# Design review: a minibinder for the small subunit of diol dehydratase-reactivating factor

The surface under review belongs to the small subunit of diol dehydratase-reactivating factor from Klebsiella michiganensis. It consists mostly of loops, with a few strand residues and a short stretch of helix, and it mixes nonpolar side chains with polar groups.

Target sequence: MNGNHSAPAIAIAVIDGCDGLWREVLLGIEEEGIPFRLQHHPAGEVVDSAWQAARSSPLLVGIACDRHMLVVHYKNLPASAPLFTLMHHQDSQAHRNTGNNAARLVKGIPFRDLNSEATGEQQDE

The 63-residue, two-helix binder starts as: ESELERIAEELDEAMEKVLQAYIKLRDSKNANKEELKMLQKIHAKLTIAYNEVKYQLEEEERQ

Backbone model:
Amino acid sequence: MNGNHSAPAIAIAVIDGCDGLWREVLLGIEEEGIPFRLQHHPAGEVVDSAWQAARSSPLLVGIACDRHMLVVHYKNLPASAPLFTLMHHQDSQAHRNTGNNAARLVKGIPFRDLNSEATGEQQDE
Amino acid sequence: ESELERIAEELDEAMEKVLQAYIKLRDSKNANKEELKMLQKIHAKLTIAYNEVKYQLEEEERQ
């Protein structure tokens, strides 16, 4: 039982109040047992916000989201090269797995596979 | 300052380099899932070691 202290948490920069769009990601983090804290921002670029969140987190992992995408970043990676990028239109399994993987990055265990949906990117006629 | 601070810095640098290698391999045409898992496991072990060193440093600072 390690929840009696003010434990470090994954910092999540929520841009323009978008956290409701990403509940499946948050559930993915929660089911892995890692705490997170939402930090609300009125505006910002999501990749840079995730990088700044990672730098401010004692868990070394930062997340940011806007209405279109969610980014998982890591302390000291180049700011332009985040670890994971998730588009909101991807399916709920991709959302859940991204949350799992952010938590697993903190815990030091293997990532879940993010490519479970149909792999056909060519849908033109 | 202390030996533990130097060790933490070296572990931090190793962790970032391993993740950069992971990203480069994942994005390459030659990606191999077992090699990616190996890199993730290496990062995980470094993360555990880094956290142990950081906790010890915090304990020393409480004096």

All structures and all changes in binding described here are predictions, not measurements. Each trial makes substitutions in the template, the best binder so far, and is compared with it. The starting binder has no reliably predicted position on the target.

## The binder's helices and the target's loops

Trial 1. After R26Q in helix 1 and H43L in helix 2, predicted affinity is lower. One substitution removes a positive charge and the other a polar ring, but neither this variant nor the template can be placed with confidence, so contacts offer no explanation. Both are dropped.

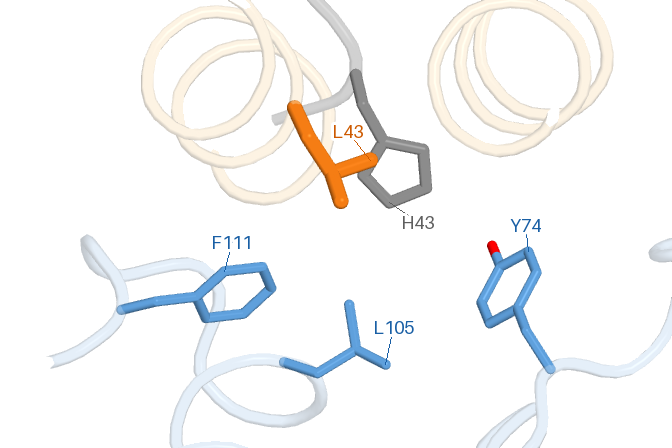
H43L with target Y74, L105 and F111; close-ups show the old side chain in gray, the new one in orange and target residues in blue. The close-ups each come from a single predicted structure, whose polar contacts are dashed; the text goes by what most predictions agree on, which may be fewer bonds.

Trial 2 tries Y50R in helix 2, and modelled binding rises. The binder now takes a credible position, with R50 against target L60. Arginine's long aliphatic stem can lie along a leucine while its charged tip stays solvated, although there is no dependable tyrosine geometry for comparison. Y50R enters the template.

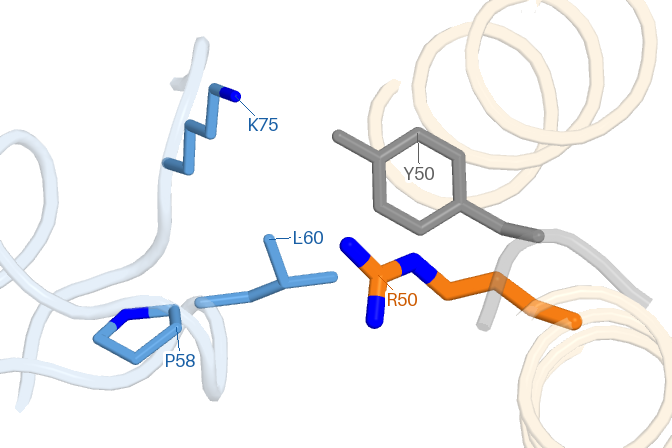
Y50R with target P58, L60 and K75.

Trial 3. The complex bearing D12E in helix 1 and Y55R in helix 2 is predicted to be tighter. D12 only grazes target L60, K75 and N76, whereas E12 rests on L60 and forms a salt bridge with K75. Binder R50 gains a hydrogen bond to the target's P58 backbone, while binder M15 loses its packing on target Y74. Position 55 makes no lasting contact either way, so glutamate's extra reach is the likelier cause, though it is not isolated. Both are kept.

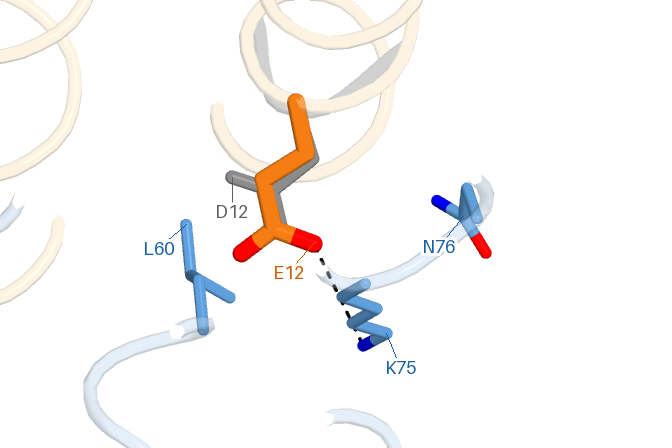
D12E with target L60, K75 and N76.

## Around target F111 and Y74

Trial 4 pairs Q20E in helix 1 with Q40S in helix 2, and the computed effect on binding is strongly favorable. Their own contacts persist: position 20 lies against target P78, and position 40 against target F111, hydrogen bonding to its backbone. The gains come elsewhere, as binder L19, K41 and H43 meet target F111, P110 and L105, respectively. Perhaps the shorter serine lets the helices settle closer, but the credit belongs to the pair, and both carry forward.

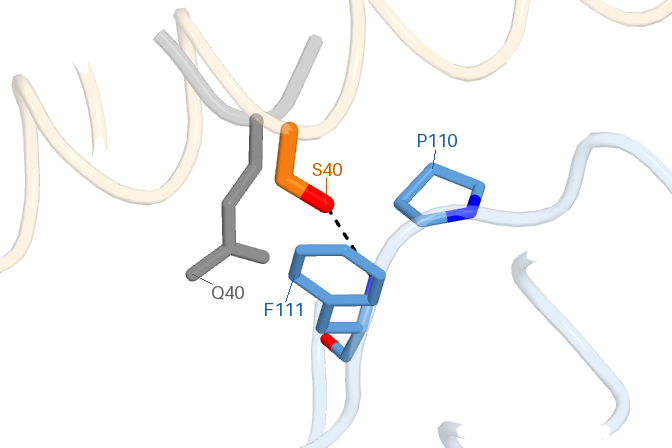
Q40S with target P110 and F111.

Trial 5. If the binder acquires M15I and E16G in helix 1 and H43T in helix 2, the complex is expected to be more stable. I15 packs against target Y74, which M15 only brushes. G16 gives up most of glutamate's contact with target N76 and L77, and T43 loses histidine's hydrogen bond to target Y74 and most of its contact with L105. In exchange, binder E12 gains backbone hydrogen bonds to target Y74 and N76, and binder L19 reaches target L77. Smaller side chains may permit a closer approach. All three join the template.

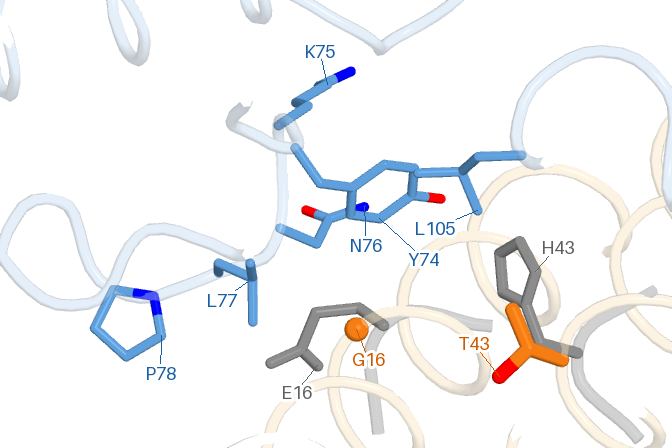
E16G and H43T with target Y74, K75, N76, L77, P78 and L105.

Trial 6. With S2T and I15M, predicted binding comes out about equal to the template's. Position 2, in the terminal loop, has no stable contact either way. M15 touches target L105 as well as Y74, and binder Y22 and K37 find contacts toward the target's C-terminus. However, binder E12 loses its backbone hydrogen bonds and binder L19 leaves target F111, which may cancel the gains. Neither substitution is kept.

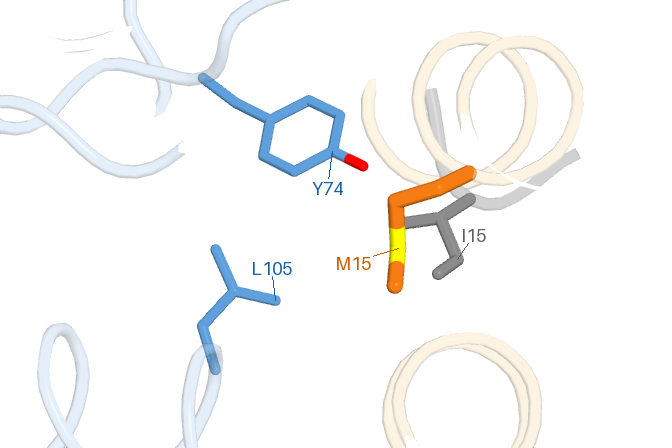
I15M with target Y74 and L105.

## Helix 2 along target L105 to F111

Trial 7. After T43L and T47W, computed affinity is lower. Position 43 trades a glancing contact with target L105 for packing on F111. Where T47 rests on target G108 alone, W47 adds L60, Y74, L105 and V106, with a hydrogen bond to the V106 backbone. Yet binder L19 loses target L105 and F111, and binder Y22 loses target L83, suggesting that the added bulk props helix 1 away. The template stands.

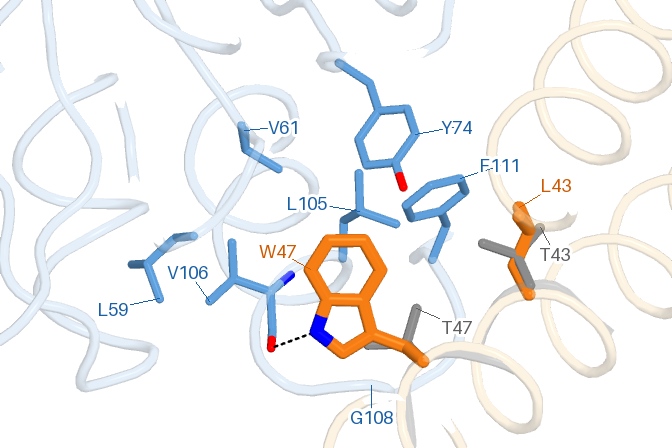
T47W and T43L with target L59, V61, Y74, L105, V106, G108 and F111.

Trial 8 tries E13Q, S40Y and R50L, and modelled binding drops sharply. Position 13, in helix 1, skims target N76 as before. Y40 spreads over target I109, P110 and F111, moving its hydrogen bond from the F111 backbone to that of I109. The L50 side chain cannot supply arginine's hydrogen bond to target P58 and scarcely reaches L60. Binder K54 picks up the P58 bond, but binder E12, L19 and E20 each lose a contact. Crowding at 40 or the loss of R50 could be responsible. All three are discarded.

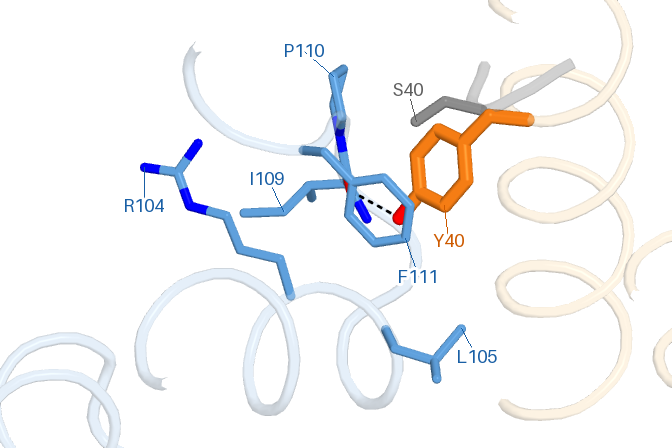
S40Y with target R104, L105, I109, P110 and F111.

Trial 9. The complex bearing N51R is predicted to be about as tight as the template's. The hydrogen bond from position 51 shifts from the backbone of target V106 to that of K107. Binder T47 gains a bond to the target's L105 backbone, while binder R50 loses its bond to target P58. The exchange appears even, and N51 stays.

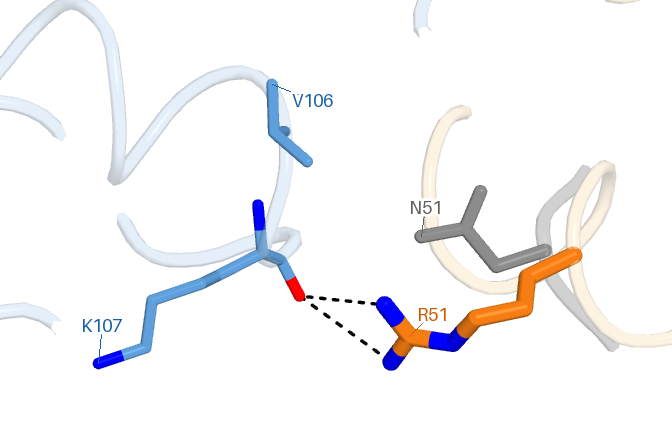
N51R with target V106 and K107.

## Helix 1 across target K75 and the nonpolar patch

Trial 10 combines E12V, E20K and N51F, and the computed effect on binding is unfavorable. V12 touches target L60 and Y74 but lacks glutamate's K75 salt bridge and backbone hydrogen bonds. K20, like E20, lies on target L77 and P78. F51 leans on target K107 and forfeits the V106 hydrogen bond, and binder R50 loses its bond to target P58. Nonpolar contact seems a poor replacement for these polar links, although the charge reversal at 20 may also matter. None is retained.

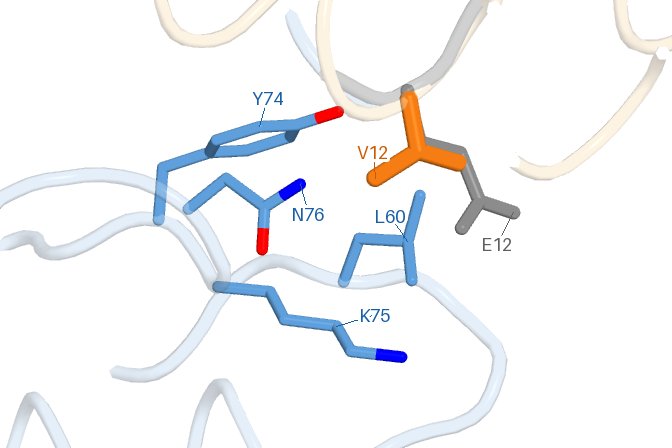
E12V with target L60, Y74, K75 and N76.

Trial 11. If the binder takes I15M alone, the complex is expected to be about as stable as before. As in trial 6, methionine adds target L105 to its Y74 contact, while binder E12 loses its backbone bonds and binder L19 loses target F111. This suggests that S2T mattered little there. I15 remains.

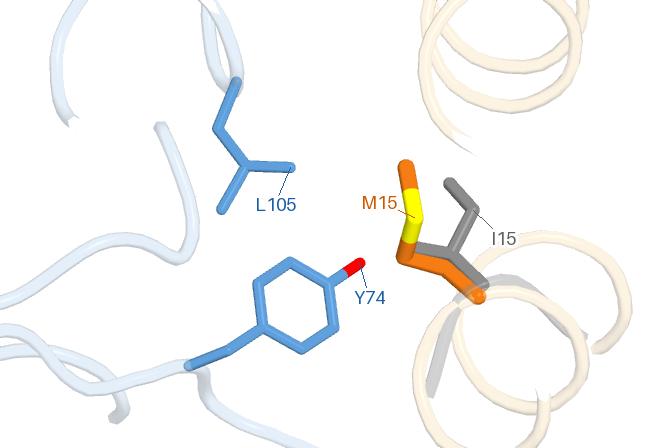
I15M on its own, with target Y74 and L105.

Trial 12. With E12Q, L19M and A44M, predicted binding comes out far weaker. Q12 still touches target L60 but loses the salt bridge and backbone bonds. M19 keeps leucine's contacts with target Y74, L77, L83 and L105 but misses F111. On helix 2, A44 fits against target G108, I109 and P110; M44 leaves P110 and extends to L105 and F111. Binder Y22 loses its packing on target F111, and binder S40 its hydrogen bond there. Bulk at 44 may disturb this cluster, compounding the lost charge at 12. The template is unchanged.

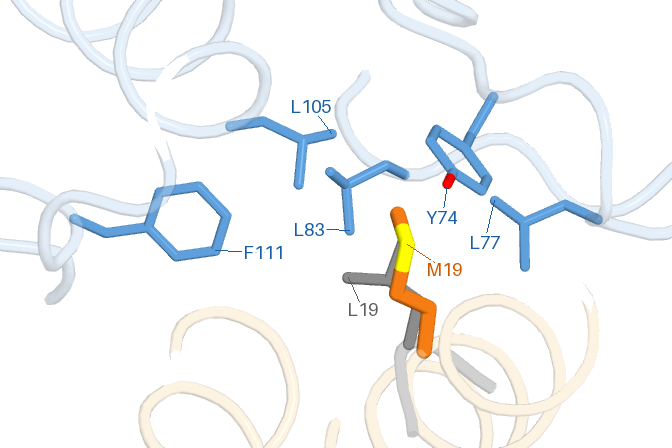
L19M with target Y74, L77, L83, L105 and F111.

Trial 13. After I15T, predicted affinity is about the same. Threonine, branched like isoleucine, still rests on target Y74. New contacts from binder K33 to target E117, and from binder T47 to the target's L105 backbone, bring no clear benefit. Position 15 appears tolerant, and isoleucine stays.

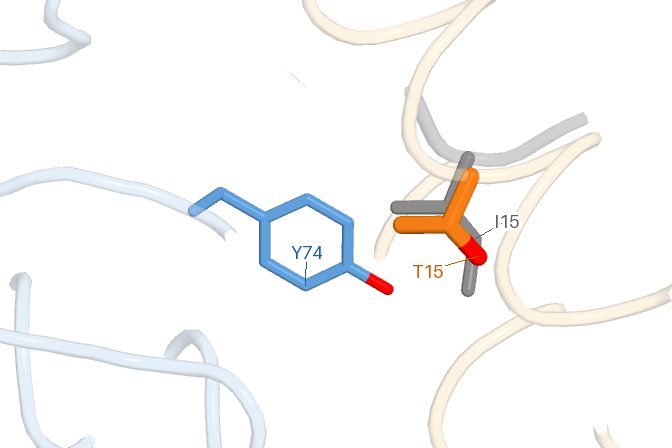
I15T with target Y74.

## Toward the target's C-terminal tail

Trial 14 tries K33F and A44S in helix 2, and modelled binding holds steady. F33 exchanges lysine's salt bridge with target D113 for packing on N115, A118 and E125, and binder R26 gains contacts with target E121 and Q122. S44 preserves alanine's contacts. This polar tail may be too mobile to reward extra contact. Neither substitution is adopted.

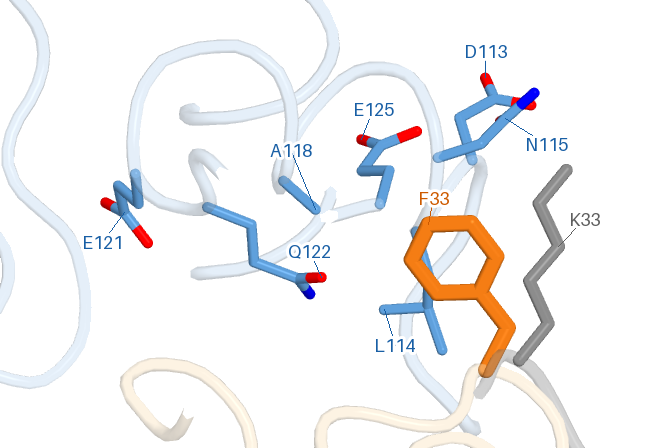
K33F with target D113, L114, N115, A118, E121, Q122 and E125.

## The interface as a whole

The best design is the template from trial 5, carrying D12E, M15I, E16G, Q20E, Q40S, H43T, Y50R and Y55R. Its interface is confidently modelled, and its predicted binding is far better than the starting binder's.

Final sequence: ESELERIAEELEEAIGKVLEAYIKLRDSKNANKEELKMLSKITAKLTIARNEVKRQLEEEERQ

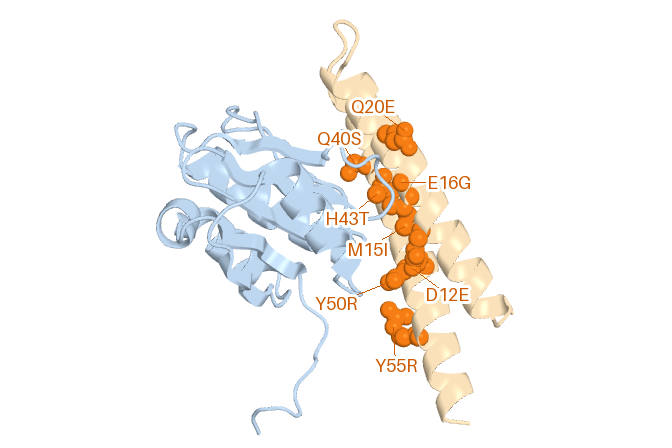
The final complex, with the target in pale blue, the binder in pale orange and side chains that differ from the start as orange spheres.

On binder helix 1, the predictions favor glutamate at 12 to pair with target K75, and leucine at 19 to span target Y74, L77, L83, L105 and F111, supported by binder Y22 and I23. Position 15 accepts isoleucine, methionine or threonine. On helix 2, they favor side chains that donate hydrogen bonds to the target's backbone: serine at 40 for F111, arginine at 50 for P58, and asparagine or arginine at 51 for V106 or K107.

They also favor small residues at binder positions 16, 43, 44 and 47. Bulk at 40, 43, 44 or 47 and loss of charge at 12 or 50 are best avoided, although that evidence comes from combined substitutions. Extra contacts with the target's tail bring no predicted gain.